# Mutating a minibinder against PqqD

The target is coenzyme PQQ synthesis protein D (PqqD) from Novosphingobium.

Target sequence: MGKLVQRAWGMLGSAQENSTLLLNVQAGRYHELNEVASRIWELLAQPIDEDDIVATLEAEYDVPAADCRDQVIAFLRELRERGMLEVV

Starting binder sequence: SKKKFYLYKNSLGKPVKPIVEIKDKEPGPGAKSGRIFIKIANEHIEKYKKEGTEKAKEQVRMLVSHGKKDMKDKMSKEEYDKILKKMEDALNN

Predicted structure:
Amino acid sequence: MGKLVQRAWGMLGSAQENSTLLLNVQAGRYHELNEVASRIWELLAQPIDEDDIVATLEAEYDVPAADCRDQVIAFLRELRERGMLEVV
Amino acid sequence: SKKKFYLYKNSLGKPVKPIVEIKDKEPGPGAKSGRIFIKIANEHIEKYKKEGTEKAKEQVRMLVSHGKKDMKDKMSKEEYDKILKKMEDALNN
């Protein structure tokens, strides 16, 4: 069981057809997520651990397992660095 | 059936295009940040109308505060007054 993570407080967004637009109200910063990043962002609406994110993507996408986990780890690190992710 | 989730690598085995991508959007002068704000605000208004939760209400409150602080000069006065009123009306039911 890993740490539970979720969207940081003050992260607001709008789903587009193949992307998500985000506003971090604390930082006053705007971001855009591509399709797969948007799916991860949907999962982060509630507390979830890294393993469950990876398992969900593996069930929904035809992706090699090692590549999936590497991409999730890198993305969560990028969110954390931007103040967009919190540990529950 | 599953969607395709491709990782592209160049001839050196290095990634050419990330599969999972976040782009930072610089707030530019003029209409772009205003249009993004309006899209986000409208979606959160509808989310609050649908869900009715205190969390969704607080998210609309955050947008009102951000709009008043940073967005007045990022759109026309008509657009600004309209989106602010829409958010405040939603908060008052």

The structures and effects described here are model-based predictions, and none has been tested experimentally.

## Design 1: I40->M

The starting binder is the first template, the sequence to beat. Its I40, in helix 1, packs against target L12, G13, S14, L22, L23 and Y30. I40->M yields a looser predicted binder. Methionine retains only S14 and L23, suggesting that a flexible chain fills this patch less well than branched isoleucine.

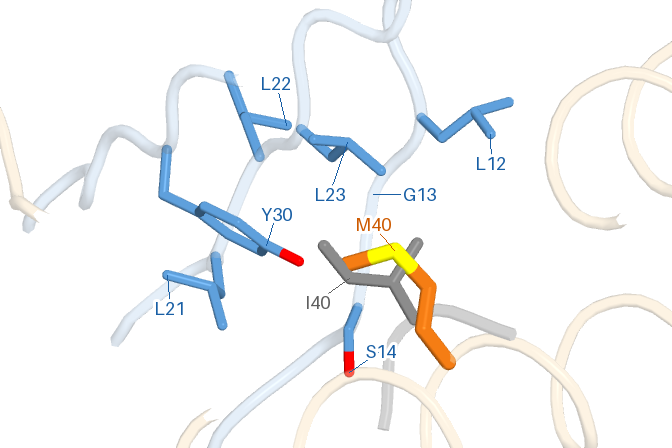
I40->M near target S14, L23 and Y30, with the old side chain gray, the new orange and target residues blue. Only one of the repeated predictions is pictured each time, with dashes for its possible hydrogen bonds; the text counts only contacts that most of the models share.

## Design 2: H66->I

Binder H66, in helix 2, touches target L23 and hydrogen-bonds to Y30. The H66->I substitution sharply reduces predicted affinity. No reliable pose emerges, perhaps because isoleucine offers neither the flat ring nor the hydrogen bond.

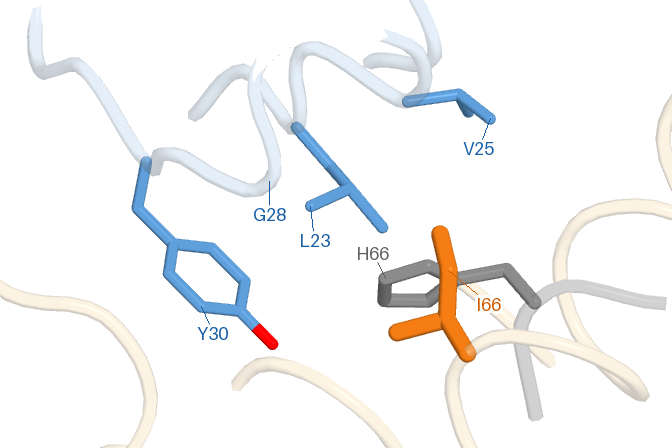
H66->I beside target L23, V25, G28 and Y30.

## Design 3: H44->Y

Binder H44, in helix 1, rests on target L12 and hydrogen-bonds to the G13 backbone. What H44->Y does to modelled binding is improve it, making this the template. Tyrosine keeps both interactions, while binder F37 gains target Y30 and binder I40 loses some packing. The larger ring may seat the helix more favorably.

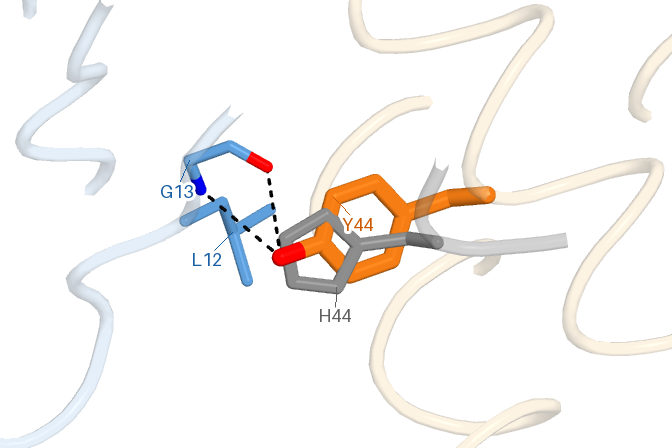
H44->Y beside target L12 and G13.

## Design 4: S33->E and Y44->W

In helix 1, binder S33 touches target Y30, while Y44 meets target L12 and G13. Together, S33->E and Y44->W seem to hurt predicted binding badly. The binder cannot be placed with confidence; the new charge, the bulkier ring or both could be responsible.

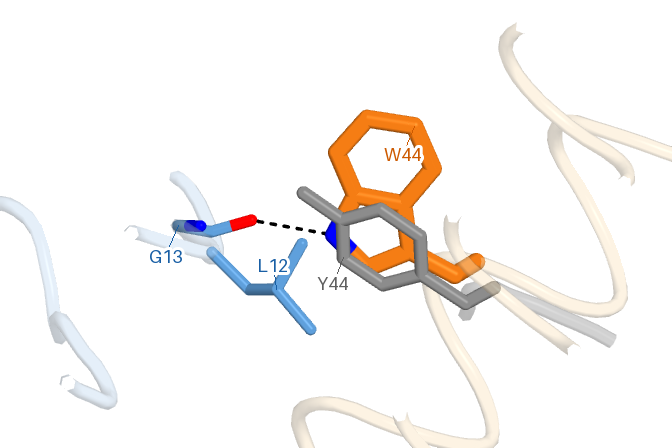
Y44->W beside target L12 and G13.

## Design 5: S33->M and Y44->H

The same binder positions, facing target Y30 and L12/G13, now receive S33->M and Y44->H. Against the template, the pair is predicted to leave a poorer binder. Both residues keep their partners and binder I40 regains packing, but F37 loses target Y30. Undoing the favorable tyrosine could explain the decline, so methionine's effect is unclear.

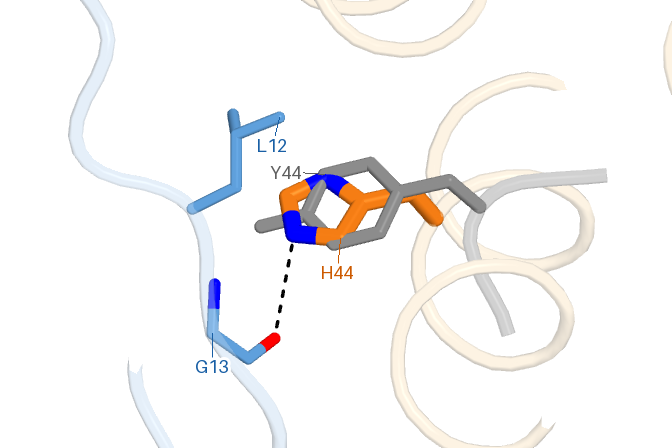
Y44->H beside target L12 and G13.

## Design 6: S33->Y

Binder S33 presents a small side chain to target Y30. If S33->Y is introduced, the computed verdict is impaired binding. Tyrosine still touches Y30, but binder F37 no longer does, suggesting that the large ring crowds out its neighbor.

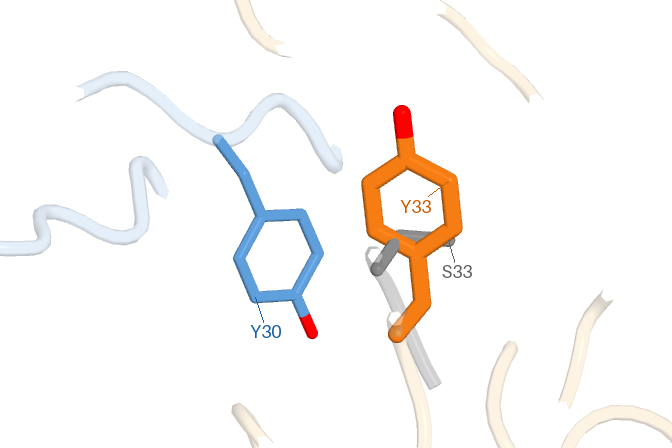
S33->Y beside target Y30.

## Design 7: S33->T

S33->T adds a methyl group to the binder serine lying against target Y30. It yields a tighter predicted binder and joins the template. The contacts are unchanged and do not explain the gain, though a small branch may fit the ring more snugly.

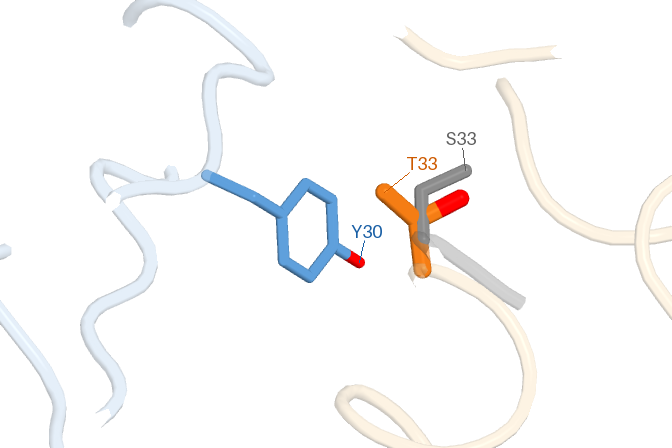
S33->T beside target Y30.

## Design 8: F37->L

Binder F37, in helix 1, also leans on target Y30. The F37->L substitution greatly reduces predicted affinity. Leucine still reaches Y30, joined by binder P27, but binder H66 and M71 lose their packing there, and H66 also leaves target G28. The aromatic ring probably organizes this whole cluster.

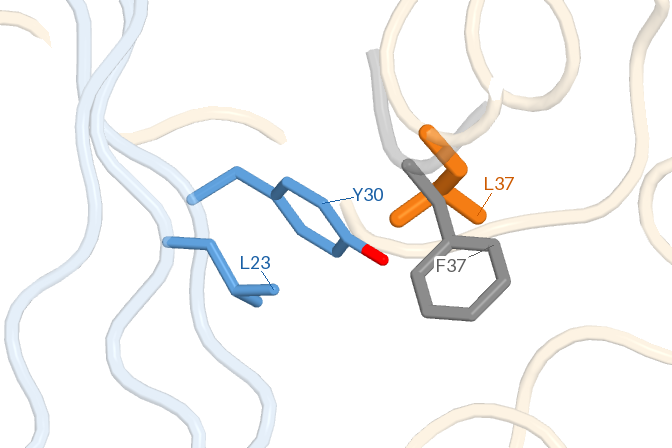
F37->L beside target L23 and Y30.

## Design 9: E58->L

Binder E58, in helix 2, only grazes target W9. E58->L does essentially nothing to modelled binding, so the template stands. Leucine does pack against W9, but this added hydrophobic contact apparently brings little net benefit.

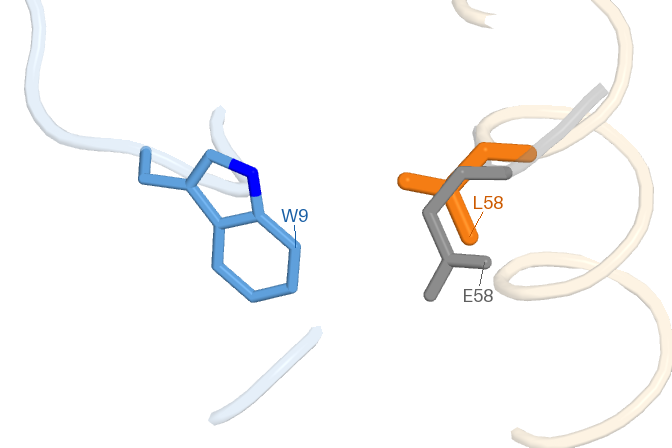
E58->L beside target W9.

## Design 10: I36->R and I40->D

In helix 1, binder I36 covers target L21 and Y30, while I40 now only brushes target residues 12–14 and 21–23. I36->R with I40->D appears to damage predicted binding severely. No dependable pose is found. Burying charges against a largely nonpolar surface is probably costly, although neither mutation is isolated.

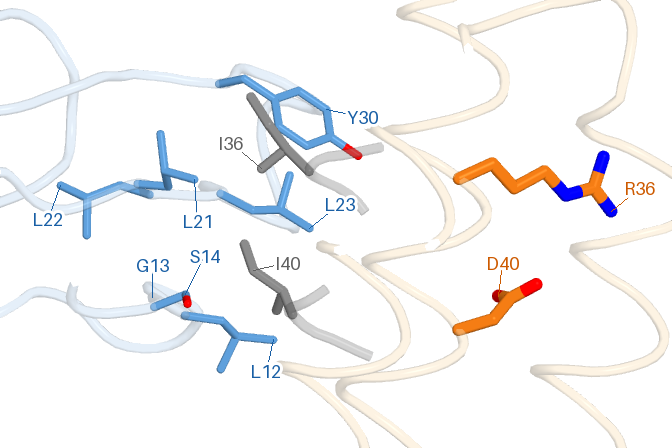
I36->R and I40->D laid onto the template's pose, near target L12, L21, L23 and Y30.

## Design 11: K23->R and M62->E

Binder loop residue K23 pairs backbone to backbone with target E32, and M62, in helix 2, contacts target W9, G10 and V25. K23->R with M62->E is predicted to leave a poorer binder than the template. Arginine preserves the backbone bond. Glutamate keeps V25 and hydrogen-bonds to target Q26 but gives up W9 and G10, making lost packing the likelier, though unproven, cause.

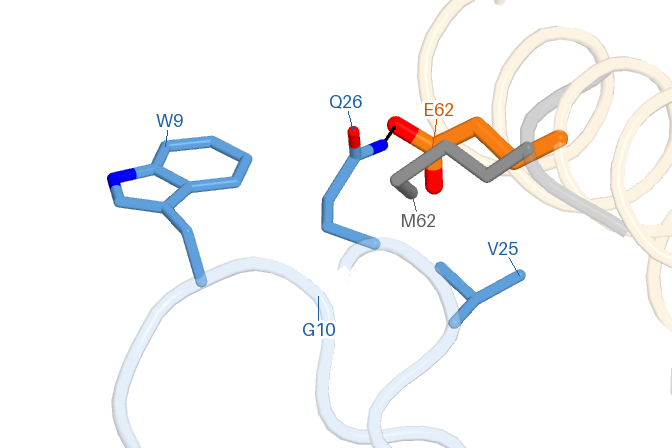
M62->E among target W9, G10, V25 and Q26.

## Design 12: Y44->R

Binder Y44 combines packing against target L12 with a hydrogen bond to the G13 backbone. If Y44->R is introduced, the expected result is weaker binding. Arginine keeps the bond but loses L12, which binder I40 picks up; binder F37 and H66 also shed contacts. The ring therefore seems to matter beyond its hydrogen bond.

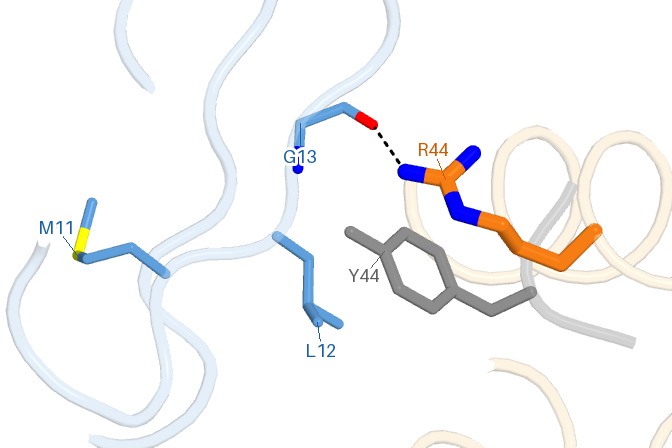
Y44->R beside target M11, L12 and G13.

## Design 13: L7->F

Binder L7, in the N-terminal loop, touches target D67. L7->F yields a predicted binder about equivalent to the template. Phenylalanine meets target P64 instead, apparently trading one modest contact for another, and is not retained.

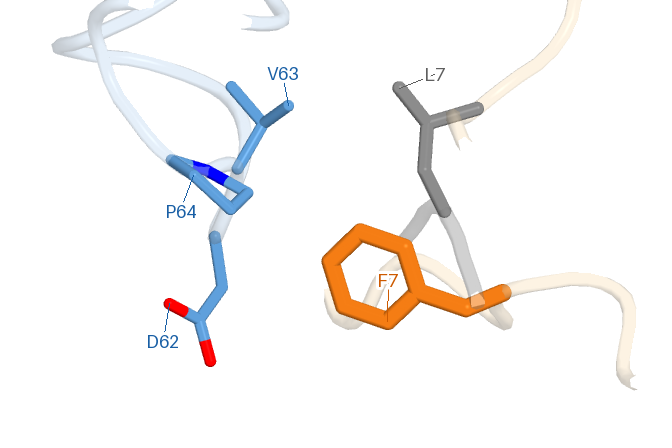
L7->F near target D62, V63 and P64, with the old binder laid onto the new pose.

## Design 14: K2->D and L63->F

Binder loop residue K2 hydrogen-bonds to the target E58 backbone and lies along A59 to D62; binder L63, in helix 2, touches target L12. The K2->D and L63->F substitutions greatly reduce predicted affinity. Aspartate makes no lasting contact, and binder K3 loses target E35, E60 and Y61, while phenylalanine keeps L12 and adds target L23. Repulsion from the acidic target stretch is plausible, but the larger ring may also contribute.

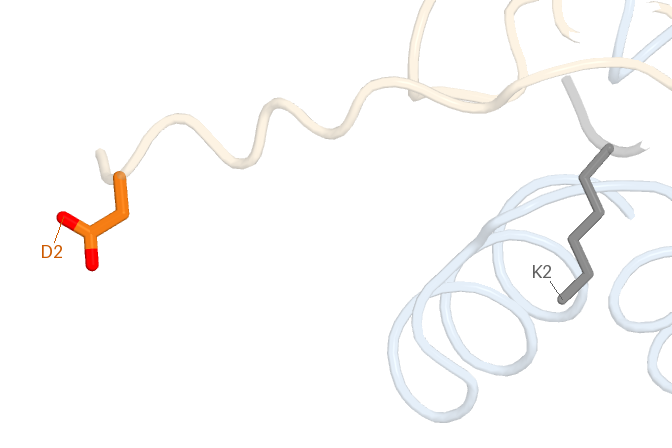
K2->D with the old binder laid onto the new pose and no target residue close enough to draw.

## Design 15: K3->W

Binder K3 forms a salt bridge with target E35, makes backbone hydrogen bonds with E60 and D62, and touches Y61. What K3->W does to computed binding is essentially nothing, and the template stays. Tryptophan finds no stable partner, and binder K2 and F5 lose contacts too. These losses do not explain the neutral result, but they suggest that K3's interactions are dispensable here.

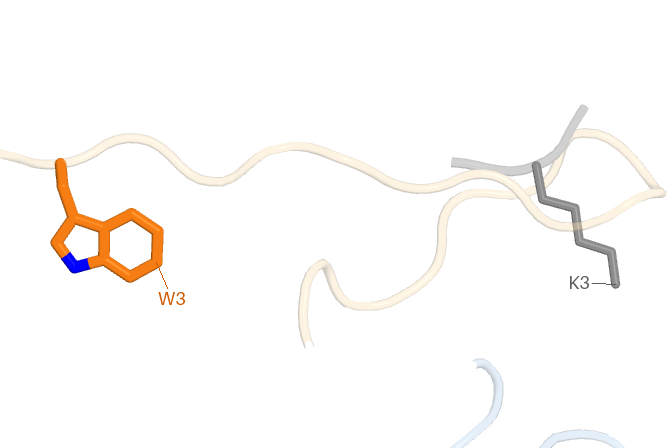
K3->W with the old binder laid onto the new pose and no target residue within drawing range.

## Design 16: K4->F and I40->D

Binder loop residue K4 skims target Y61, and I40 lightly touches the target strands around G13 and L22. K4->F with I40->D seems to hurt predicted binding greatly. No trustworthy pose results. Aspartate at 40 is shared with design 10, making buried charge the main suspect, though it is not tested alone.

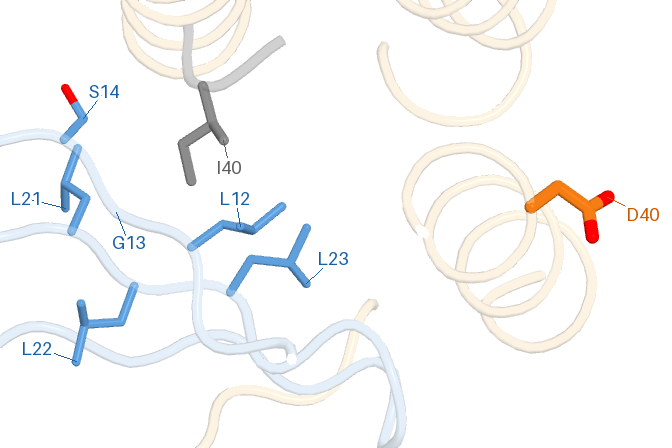
I40->D laid onto the template's pose, near target L12 to S14 and L21 to L23.

## Design 17: A31->S and Q59->E

Binder loop residue A31 has no persistent target contact, while Q59, in helix 2, rests on target L12. A31->S with Q59->E is predicted to leave a far better binder, which becomes the template.

S31 still lacks a steady partner and E59 still touches L12, but the pose shifts. Binder L7 takes over the backbone hydrogen bond to target N34 from binder I19, and the packing against target V36 from binder V20. Binder F5 gains target L57. This rearrangement may underlie the gain, but local contacts do not explain it, and neither mutation can be credited alone.

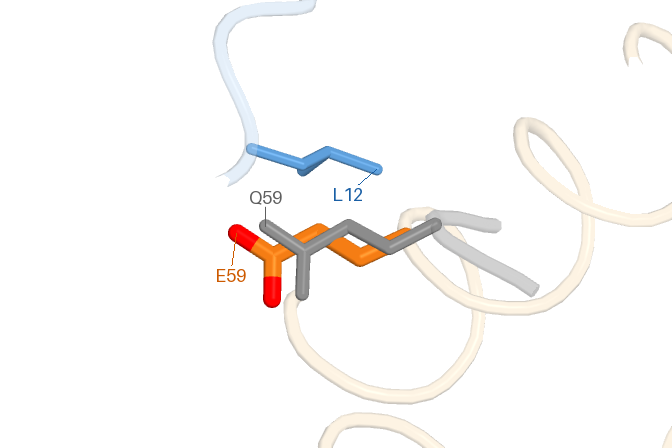
Q59->E beside target L12.

## Design 18: Y8->F

Binder loop residue Y8 packs along target helix residues Q71, A74, F75 and E78 and hydrogen-bonds to each. If Y8->F is introduced, the computed verdict is little change, so tyrosine stays. Phenylalanine keeps the packing and its backbone bond to Q71 but loses the other bonds. The hydroxyl's interactions may only repay the cost of removing it from water.

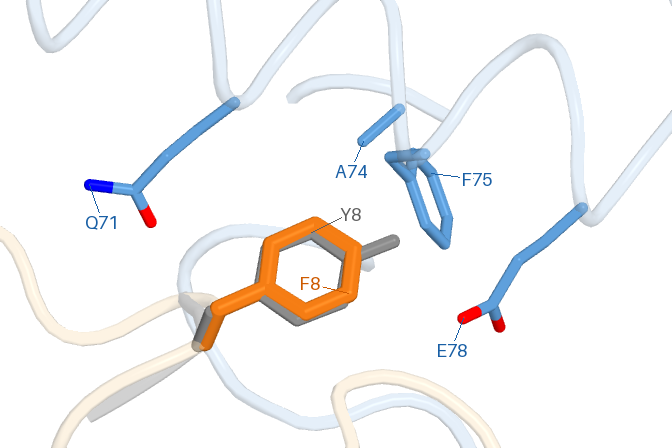
Y8->F against target Q71, A74, F75 and E78.

## Design 19: E21->W

Binder strand residue E21 touches target R29 and H31, forming a salt bridge with R29. E21->W yields a predicted binder comparable to the template and is not kept. Tryptophan retains only packing against R29, which may offset the lost charge pair.

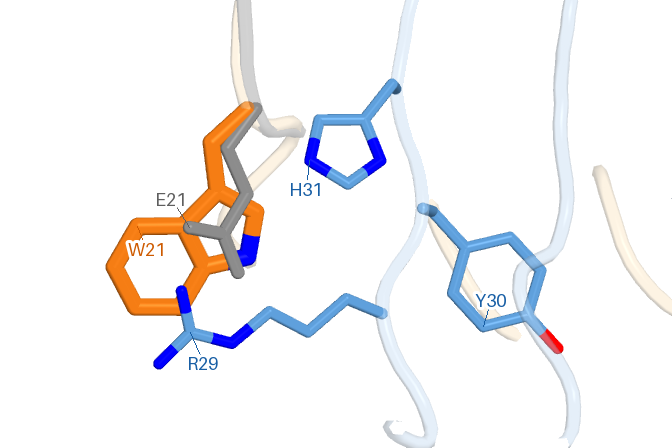
E21->W beside target R29, Y30 and H31.

## The final binder

Design 17 is the best overall, carrying A31->S, S33->T, H44->Y and Q59->E. It is predicted to bind far better than the start, with a confidently modelled interface.

Final sequence: SKKKFYLYKNSLGKPVKPIVEIKDKEPGPGSKTGRIFIKIANEYIEKYKKEGTEKAKEEVRMLVSHGKKDMKDKMSKEEYDKILKKMEDALNN

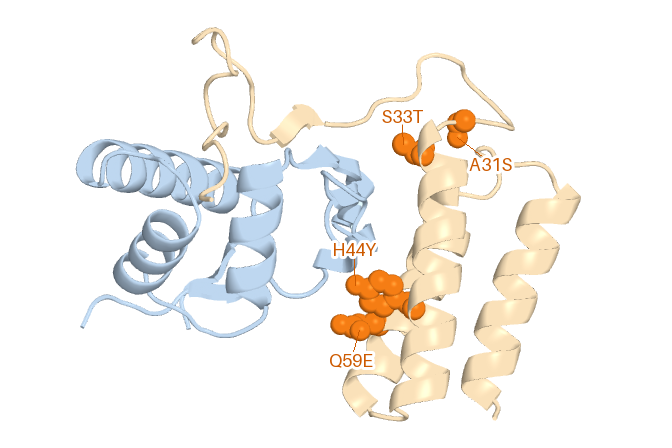
The final complex, with the target pale blue, the binder pale orange and side chains that differ from the start as orange spheres.

## What PqqD wants from a binder

Around target Y30, the predictions favor a close-fitting binder cluster: small, branched T33, hydrophobic I36, aromatic F37 and hydrogen-bonding H66. Near target L12 and G13, they favor isoleucine at binder position 40 and tyrosine at 44. Nonpolar M62 appears to suit target W9 and V25.

Binder S31 and E59 are favored as a pair. In the resulting pose, binder F5, L7 and Y8 lay hydrophobic side chains against the target helices, while P18, V20 and I22 make backbone bonds to target N34, E32 and Y30.

The predictions disfavor a large ring at binder position 33, aliphatic replacements at 37 and 66, and arginine at 44. Paired mutations also caution against charge at 36 and 40 and acidic residues at 2 and 62. Extra packing at 58, the hydroxyl at 8 and the salt bridges at 3 and 21 appear to matter little.